Researcher: A phenylalanine sits among the strands of our target site, on a FecR domain-containing protein from Burkholderiales.

The target sequence is MQRLGCRVKPFGVKMPALSARRLFRTSPAVVLALAASVAAAQSPDIAPDTRAGTFKQVQGEVRLGGGDGRAVQPGEAVRAGERIRTGQDGAASMVLKDGTVMVLGPDSTADLSQYRFDSTTQEGNLLVELLQGSMRVVTGLLARVNPERFKVKTPTAVVGVRGTDFIVEANPRPEPLYYYLRHHWSDDSRLRR

The starting 63-residue minibinder is MKIDLENPNTHIIEDGIEVWISEDGILYAKFGDNIISIELLKDAEVEFEPENDKSLEIKIKKI

Computed backbone of the complex, before any changes:
Amino acid sequence: MQRLGCRVKPFGVKMPALSARRLFRTSPAVVLALAASVAAAQSPDIAPDTRAGTFKQVQGEVRLGGGDGRAVQPGEAVRAGERIRTGQDGAASMVLKDGTVMVLGPDSTADLSQYRFDSTTQEGNLLVELLQGSMRVVTGLLARVNPERFKVKTPTAVVGVRGTDFIVEANPRPEPLYYYLRHHWSDDSRLRR
Amino acid sequence: MKIDLENPNTHIIEDGIEVWISEDGILYAKFGDNIISIELLKDAEVEFEPENDKSLEIKIKKI
Repeated sequence: MQRLGCRVKPFGVKMPALSARRLFRTSPAVVLALAASVAAAQSPDIAPDTRAGTFKQVQGEVRLGGGDGRAVQPGEAVRAGERIRTGQDGAASMVLKDGTVMVLGPDSTADLSQYRFDSTTQEGNLLVELLQGSMRVVTGLLARVNPERFKVKTPTAVVGVRGTDFIVEANPRPEPLYYYLRHHWSDDSRLRR
Repeated sequence: MKIDLENPNTHIIEDGIEVWISEDGILYAKFGDNIISIELLKDAEVEFEPENDKSLEIKIKKI
């Protein structure tokens, strides 16, 4: 029933709620010592809501953040700049503000390096760095309106997309993609002579 | 489907996937309504496989 056409096997997990807000060193409301710069006085640079999206399904081992990270559970926010890691049994899906769906498969590491989407102007950009493993993307408004600003980067390539649905695999170990796909590609080397 | 990146005039249509290489050396693949561009940063092999009738799997292997 569920294995038709789906390459990701979600497993449920639970998580401790730990939020490390790297962006909150913002400032500087203080800067608004309003003196002569009153005309230059402006809202804080950091919007309170830097959320890029929300985890929807979480299976197995899934961690968010640097270092050991923290376990995540469905409903938890994902924010720009964060790293998502899945274990051997891990998988996670998340929906971004523009409707983009990302699904990380097992043994994956992805950095949501850049994400910005303004629902009013529909402008924004996304850069996801898939350092290892696999990720399925179902595009939302950001990619459909701004295809040039939607990129998935692996250690060896930058993938751009104009479309609706794709899966990218990258396995950066000492020839890690080679190991997993080598059994599929060993015949290929004979064919490419 | 596996792509021979040594041929600058590559233009292949197989299994509903159209693949070509632009003058700038960017690899393109079209499948259904999807157009994928791949700019290689390092030597790599690229394979495309249909996942279903609308989705394309892109496998990128370091050489």

Modeller: Every structure and outcome here comes from computation, with no measured affinity behind it.

Researcher: Binder Ile36 rests against target Val161 and Phe166. True or false: Ile36Thr binds about as well as our starting baseline?

Modeller: True, as predicted. Threonine only grazes target Gly160 and Val161 in a shifted pose, where an added backbone bond elsewhere may compensate. The baseline stays.

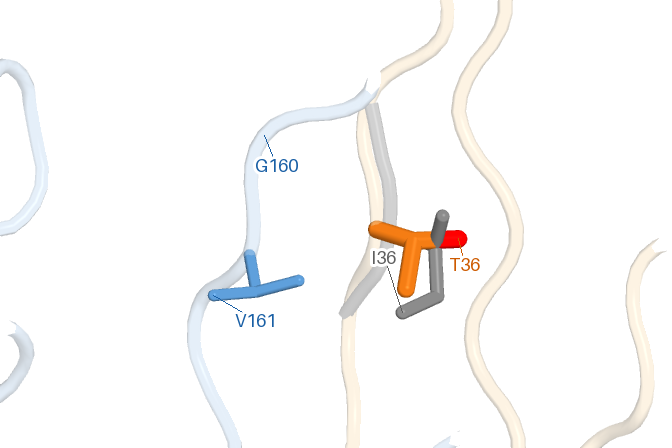
Ile36Thr is shown by target Gly160 and Val161, with the old side chain gray, the new orange and the target blue. Throughout, dashed lines are the polar contacts of just the one model drawn; the text follows the consensus of the predictions, so the two can differ.

Researcher: Binder Glu47 touches target Trp185, Glu51 and Glu57 touch target Ile167, and Ile60 touches target Ala157. What happens with Glu47Phe/Glu51Gln/Glu57Trp/Ile60Gln?

Modeller: Predicted binding deteriorates sharply. No reliable pose emerges, so I cannot single out a cause.

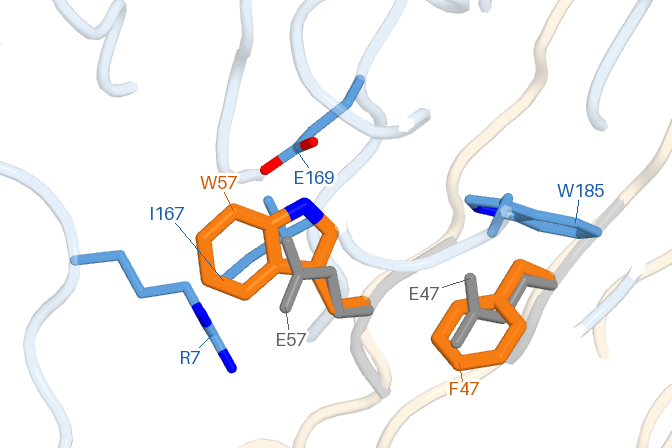
Glu57Trp and Glu47Phe appear with target Ile167, Glu169 and Trp185.

Researcher: Binder Lys42 and Lys62 contact target Thr156, while Glu47 and Ser55 meet target Trp185 and Asp165. Would you keep Lys42Ala/Glu47Asn/Ser55His/Lys62Gln?

Modeller: Either way; computed binding hardly shifts, so the baseline stays. The binder docks differently, with His55 against target Lys153 and Gln62 bonded to target Arg162. These contacts may substitute for the old ones.

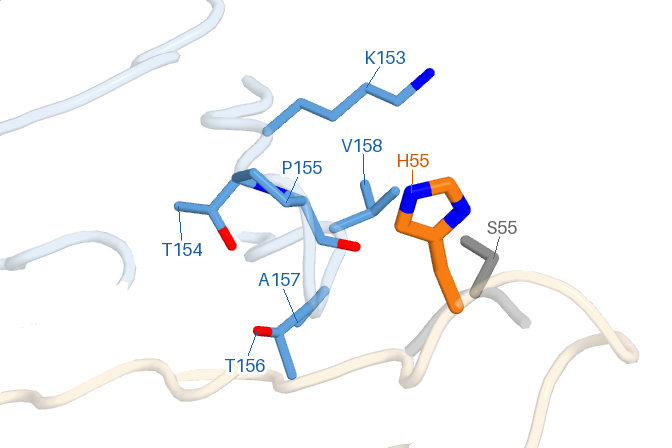
Ser55His appears with target Lys153 and Pro155.

Researcher: Binder Asn34 bonds to the target backbone at Thr164 and Asp165. Binder Leu41 and Lys42 bond to target Thr156, which Ala44 skims. Does Asn34Lys/Leu41Thr/Lys42Arg/Ala44His hold on any differently?

Modeller: Yes, it loses much of its predicted hold and has no dependable placement. Disturbing both ends of one contacting strand may be responsible.

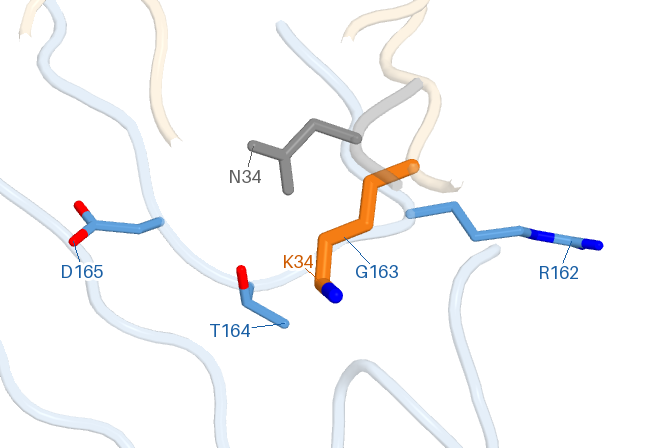
Asn34Lys appears with target Thr164 and Asp165.

Researcher: Binder Glu39 pairs with target Val158, Val46 brushes target Trp185, and Ile58 leans on target Phe166. Is Glu39Lys/Val46Thr/Ile58Leu an upgrade?

Modeller: No, a large predicted downgrade. Without a credible complex, the contacts offer no explanation.

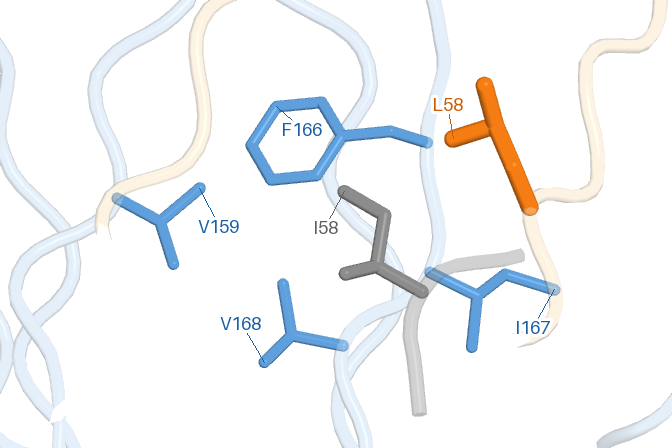
Ile58Leu appears with target Val159 and Phe166.

Researcher: Binder Asn34 bonds to target Thr164 and Asp165, Ile35 pairs with target Arg162, and Glu51 meets target Ile167. Say what Asn34Lys/Ile35Glu/Glu51Lys does to the interaction.

Modeller: It loosens the modelled interaction. Glu35 keeps the pairing, but Lys51 disengages and Lys34 merely rests on target Asp165. Losing the asparagine's hydrogen bonds may contribute.

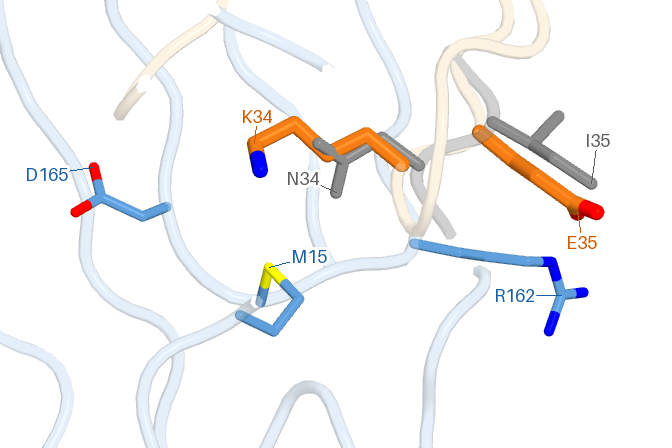
Asn34Lys and Ile35Glu appear with target Arg162 and Asp165.

Researcher: Binder Ile35 pairs with target Arg162, and Ile60 contacts target Ala157, which Leu40 grazes. True or false: Ile35Lys/Leu40Tyr/Ile60Val matches the baseline?

Modeller: False; predicted binding is far worse, and the pose is uncertain. Lysine might repel target Arg162, but its effect is not isolated.

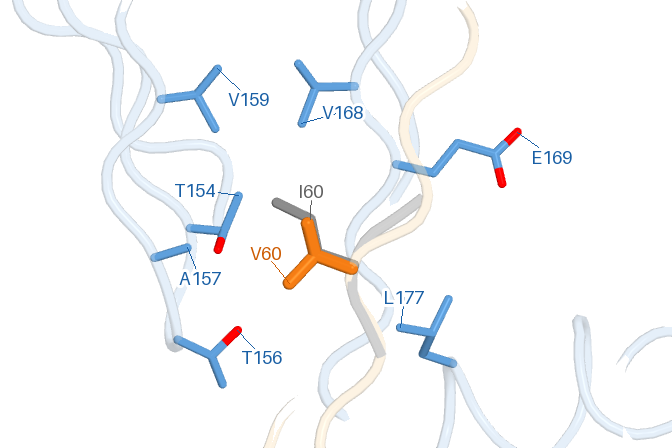
Ile60Val appears with target Ala157, Val159 and Val168.

Researcher: Binder Glu51 lies against target Ile167. What happens with Glu51Ala?

Modeller: Predicted binding improves, making this the baseline. Alanine scarcely reaches Ile167, but the pose shifts and binder Ile60 and Lys62 gain hydrogen bonds to target Asn171. Removing a charge from beside a hydrophobic side chain may let the strand settle.

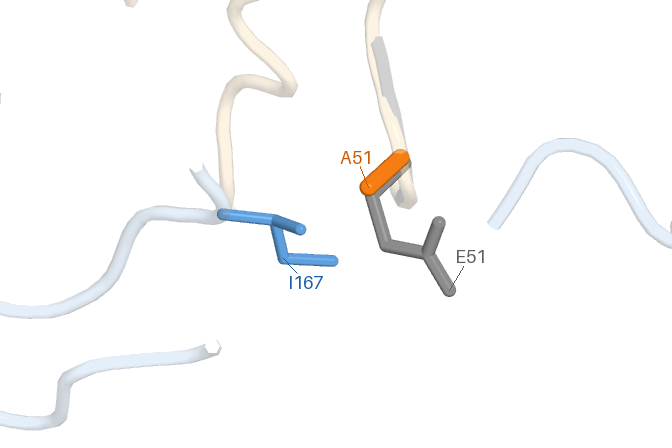
Glu51Ala appears with target Ile167.

Researcher: Binder Lys42 touches target Thr156 and bonds to its backbone. Keep Lys42Pro or drop it?

Modeller: Drop it; predicted binding suffers. That contact disappears, and binder Leu41 leaves target Ala157 and Val158. Proline lacks an amide hydrogen and restricts the backbone, which probably distorts this loop.

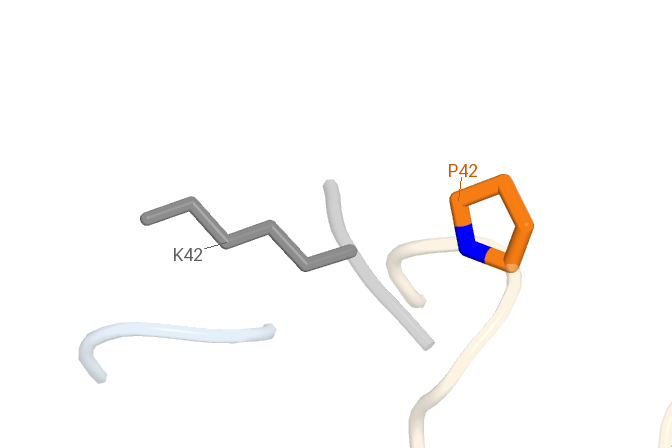
Lys42Pro is shown with no target residue near enough to draw.

Researcher: Binder Ile36 contacts target Val161 and Phe166, Ser37 pairs with target Gly160, and Ser55 touches target Asp165. Does Ile36Asn/Ser37Asp/Ser55Thr hold differently?

Modeller: Yes, it is predicted to hold better and becomes the baseline. Asn36 bonds to the target's Gly160 backbone, and Asp37 forms a salt bridge with target Lys151. Thr55 bonds to target Asp165 while touching Phe166 and Ile167, plausibly suiting that mixed surface with its hydroxyl and methyl groups. Any of the three may contribute.

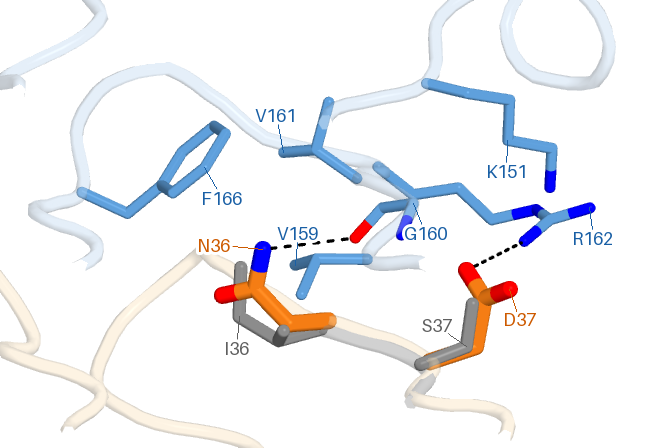
Ser37Asp and Ile36Asn appear with target Lys151, Gly160 and Phe166.

Researcher: Binder Asn36 bonds to target Gly160, while Ile60 and Lys62 bond to target Asn171. Is Asn36Asp/Ile60Arg/Lys62Gln an upgrade?

Modeller: No, a steep computed downgrade, with no trustworthy pose. New charges near hydrophobic target strands may be costly to bury.

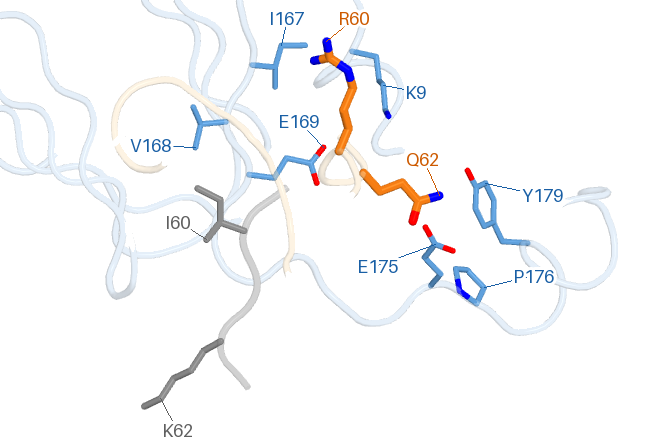
Ile60Arg and Lys62Gln appear with target Val168 and Glu169.

Researcher: Binder Lys2 and Glu14 make no lasting contact, Asn52 skims target Arg136, and Lys59 meets target Glu169. Say what Lys2Tyr/Glu14Lys/Asn52Ser/Lys59Phe does.

Modeller: It greatly loosens the predicted interaction, leaving the placement unresolved. Removing a positive charge beside Glu169 is one possible cause.

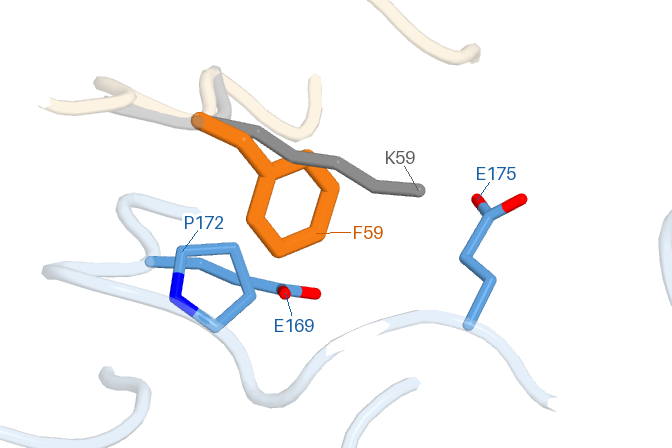
Lys59Phe appears with target Glu169, Pro172 and Glu175.

Researcher: Binder Asn36, Lys42 and Thr55 bond to target Gly160, Thr156 and Asp165 respectively, and Glu57 sits near the target's like-charged Glu169. True or false: Asn36Ile/Lys42Gly/Thr55Ile/Glu57Tyr binds like the baseline?

Modeller: True, about equally in the prediction, so the baseline stands. Tyr57 bonds to Glu169, but those three hydrogen bonds go, along with binder Asp37's salt bridge. Gains and losses may cancel.

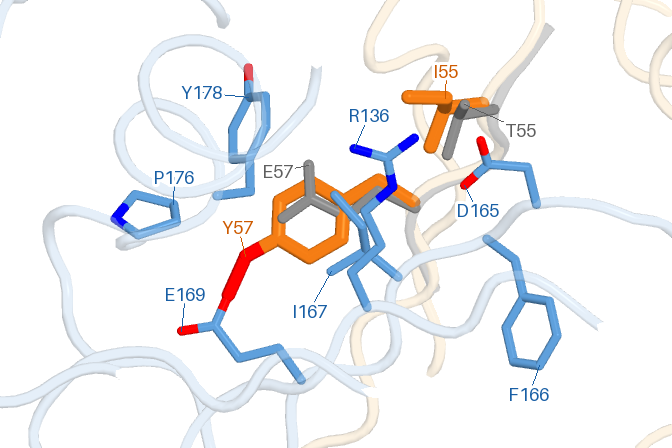
Thr55Ile and Glu57Tyr appear with target Asp165, Ile167 and Glu169.

Researcher: Binder Glu6 has no steady partner, Ile35 pairs with target Arg162, Leu41 covers target Thr156 through Val158, and Glu57 meets target Ile167 and Glu169. What happens with Glu6Lys/Ile35Glu/Leu41Lys/Glu57Tyr?

Modeller: Binding is expected to improve, and this mutant becomes the baseline. Glu35 pairs with target Arg162 and Gly163, Lys41 adds a bond to the target's Pro155 backbone, and Lys6 stays unengaged. Tyr57 bonds to target Glu169 and reaches Leu177. An acid beside Arg162 and less repulsion at Glu169 could both help, though neither is tested alone.

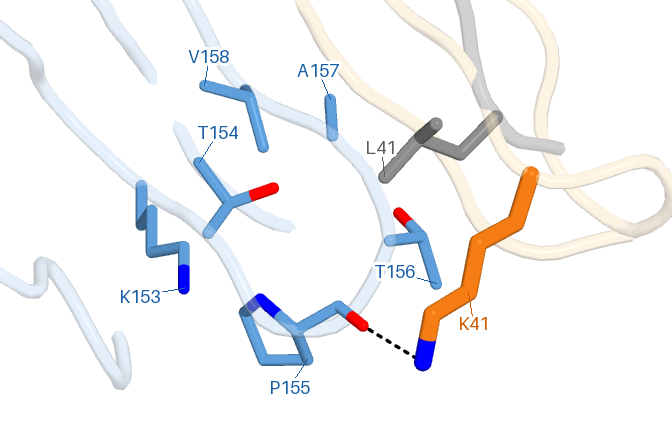
Leu41Lys appears with target Pro155 and Thr156.

Researcher: Binder Glu39 pairs with the backbone of target Val158. Keep Glu39His or drop it?

Modeller: Either way; modelled binding stays level, so glutamate remains. Histidine makes the same backbone bond, which probably explains the tie.

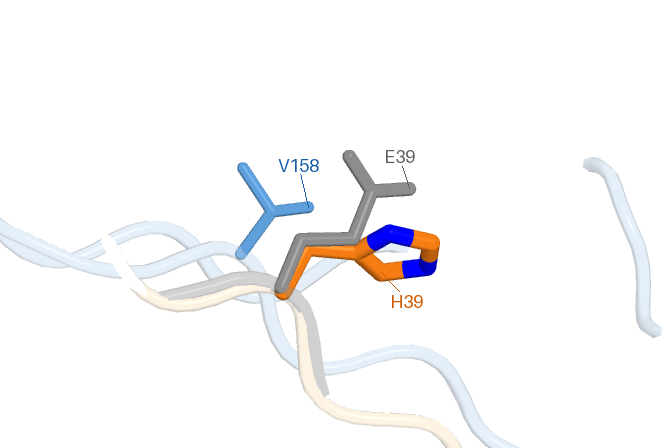
Glu39His appears with target Val158.

Researcher: Binder Leu56 makes backbone bonds with target Asp165 and Ile167. Does Leu56Gln change the hold?

Modeller: Yes, the predicted hold weakens. The Asp165 bond is lost, as is binder Thr55's bond to target Arg136. Leucine may help position the start of this strand.

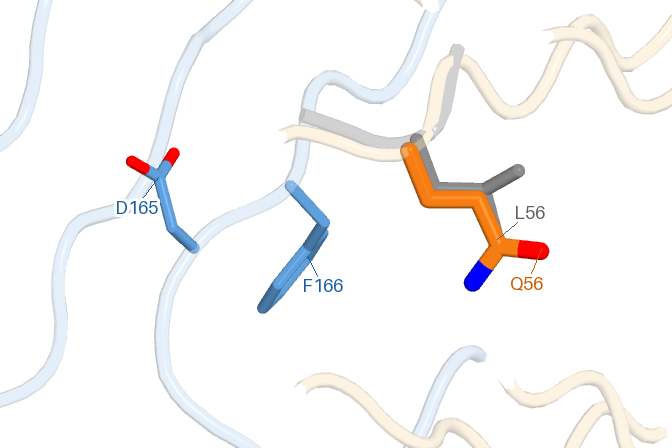
Leu56Gln appears with target Asp165 and Phe166.

Researcher: Back at binder Glu39, opposite target Val158, is Glu39Ala an upgrade?

Modeller: No, more of a predicted sidegrade, leaving the baseline unchanged. The backbone bond survives again, suggesting this side chain matters little.

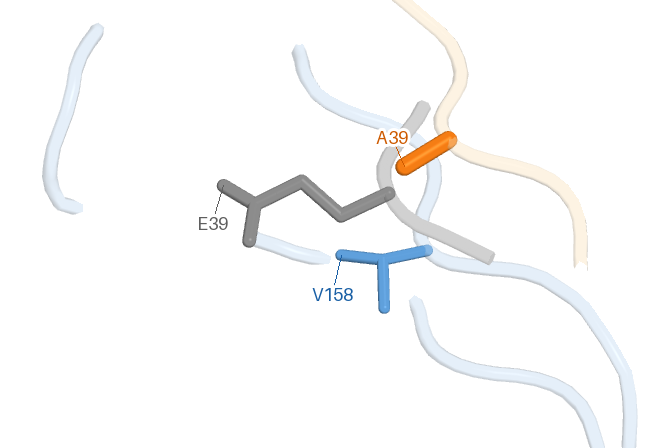
Glu39Ala appears with target Val158.

Researcher: Binder Ile60 touches target Ala157 and pairs with Glu169 and Asn171. Say what Ile60Tyr does.

Modeller: It loosens the computed interaction considerably. Tyrosine keeps those contacts and adds target Thr154, Val159 and Val168, but binder Ile38 loses target Val159 and binder Thr55 loses target Arg136. The larger ring may crowd the interface.

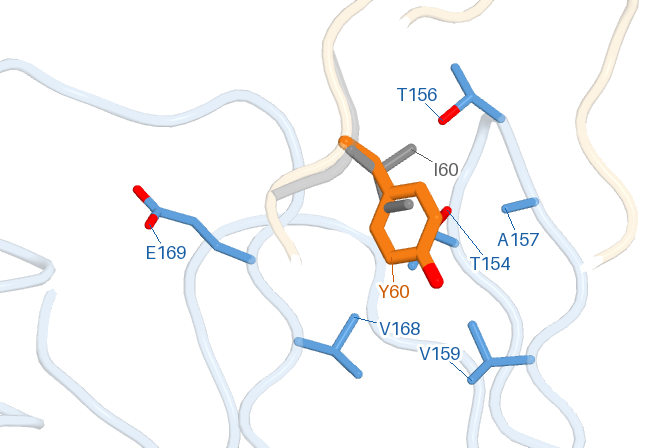
Ile60Tyr appears with target Thr154, Ala157, Val159 and Val168.

Researcher: Which design is best overall?

Modeller: The one carrying Glu6Lys/Ile35Glu/Ile36Asn/Ser37Asp/Leu41Lys/Glu51Ala/Ser55Thr/Glu57Tyr. It is predicted to bind far better than the start, with a confidently modelled interface.

Its sequence is MKIDLKNPNTHIIEDGIEVWISEDGILYAKFGDNENDIELKKDAEVEFEPANDKTLYIKIKKI

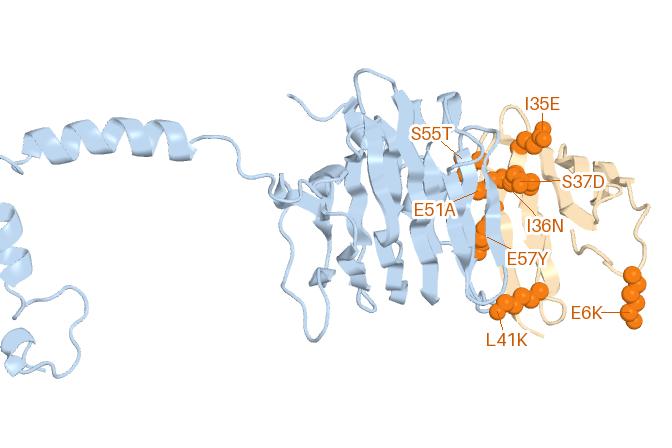
The final complex shows the target in pale blue and the binder in pale orange, with changed side chains as orange spheres.

Researcher: What does this target want from a binder?

Modeller: The predictions favor two strands paired with the target's backbone: binder positions 34 to 39 along target Val158 to Asp165, and 56 to 60 along target Asp165 to Asn171. Binder Ile38, Ile58 and Ile60 supply hydrophobic contact with target Val159, Phe166 and Ala157. Single replacements support alanine over glutamate at 51 and leucine over glutamine at 56, while 39 tolerates histidine or alanine.

With less certainty, since they come from combined replacements, the predictions favor asparagines at binder positions 34 and 36, acids at 35 and 37 near target Arg162 and Lys151, lysine at 41, threonine at 55 and tyrosine at 57. They argue against proline at 42 and tyrosine at 60, where every mutant lacking isoleucine fares far worse.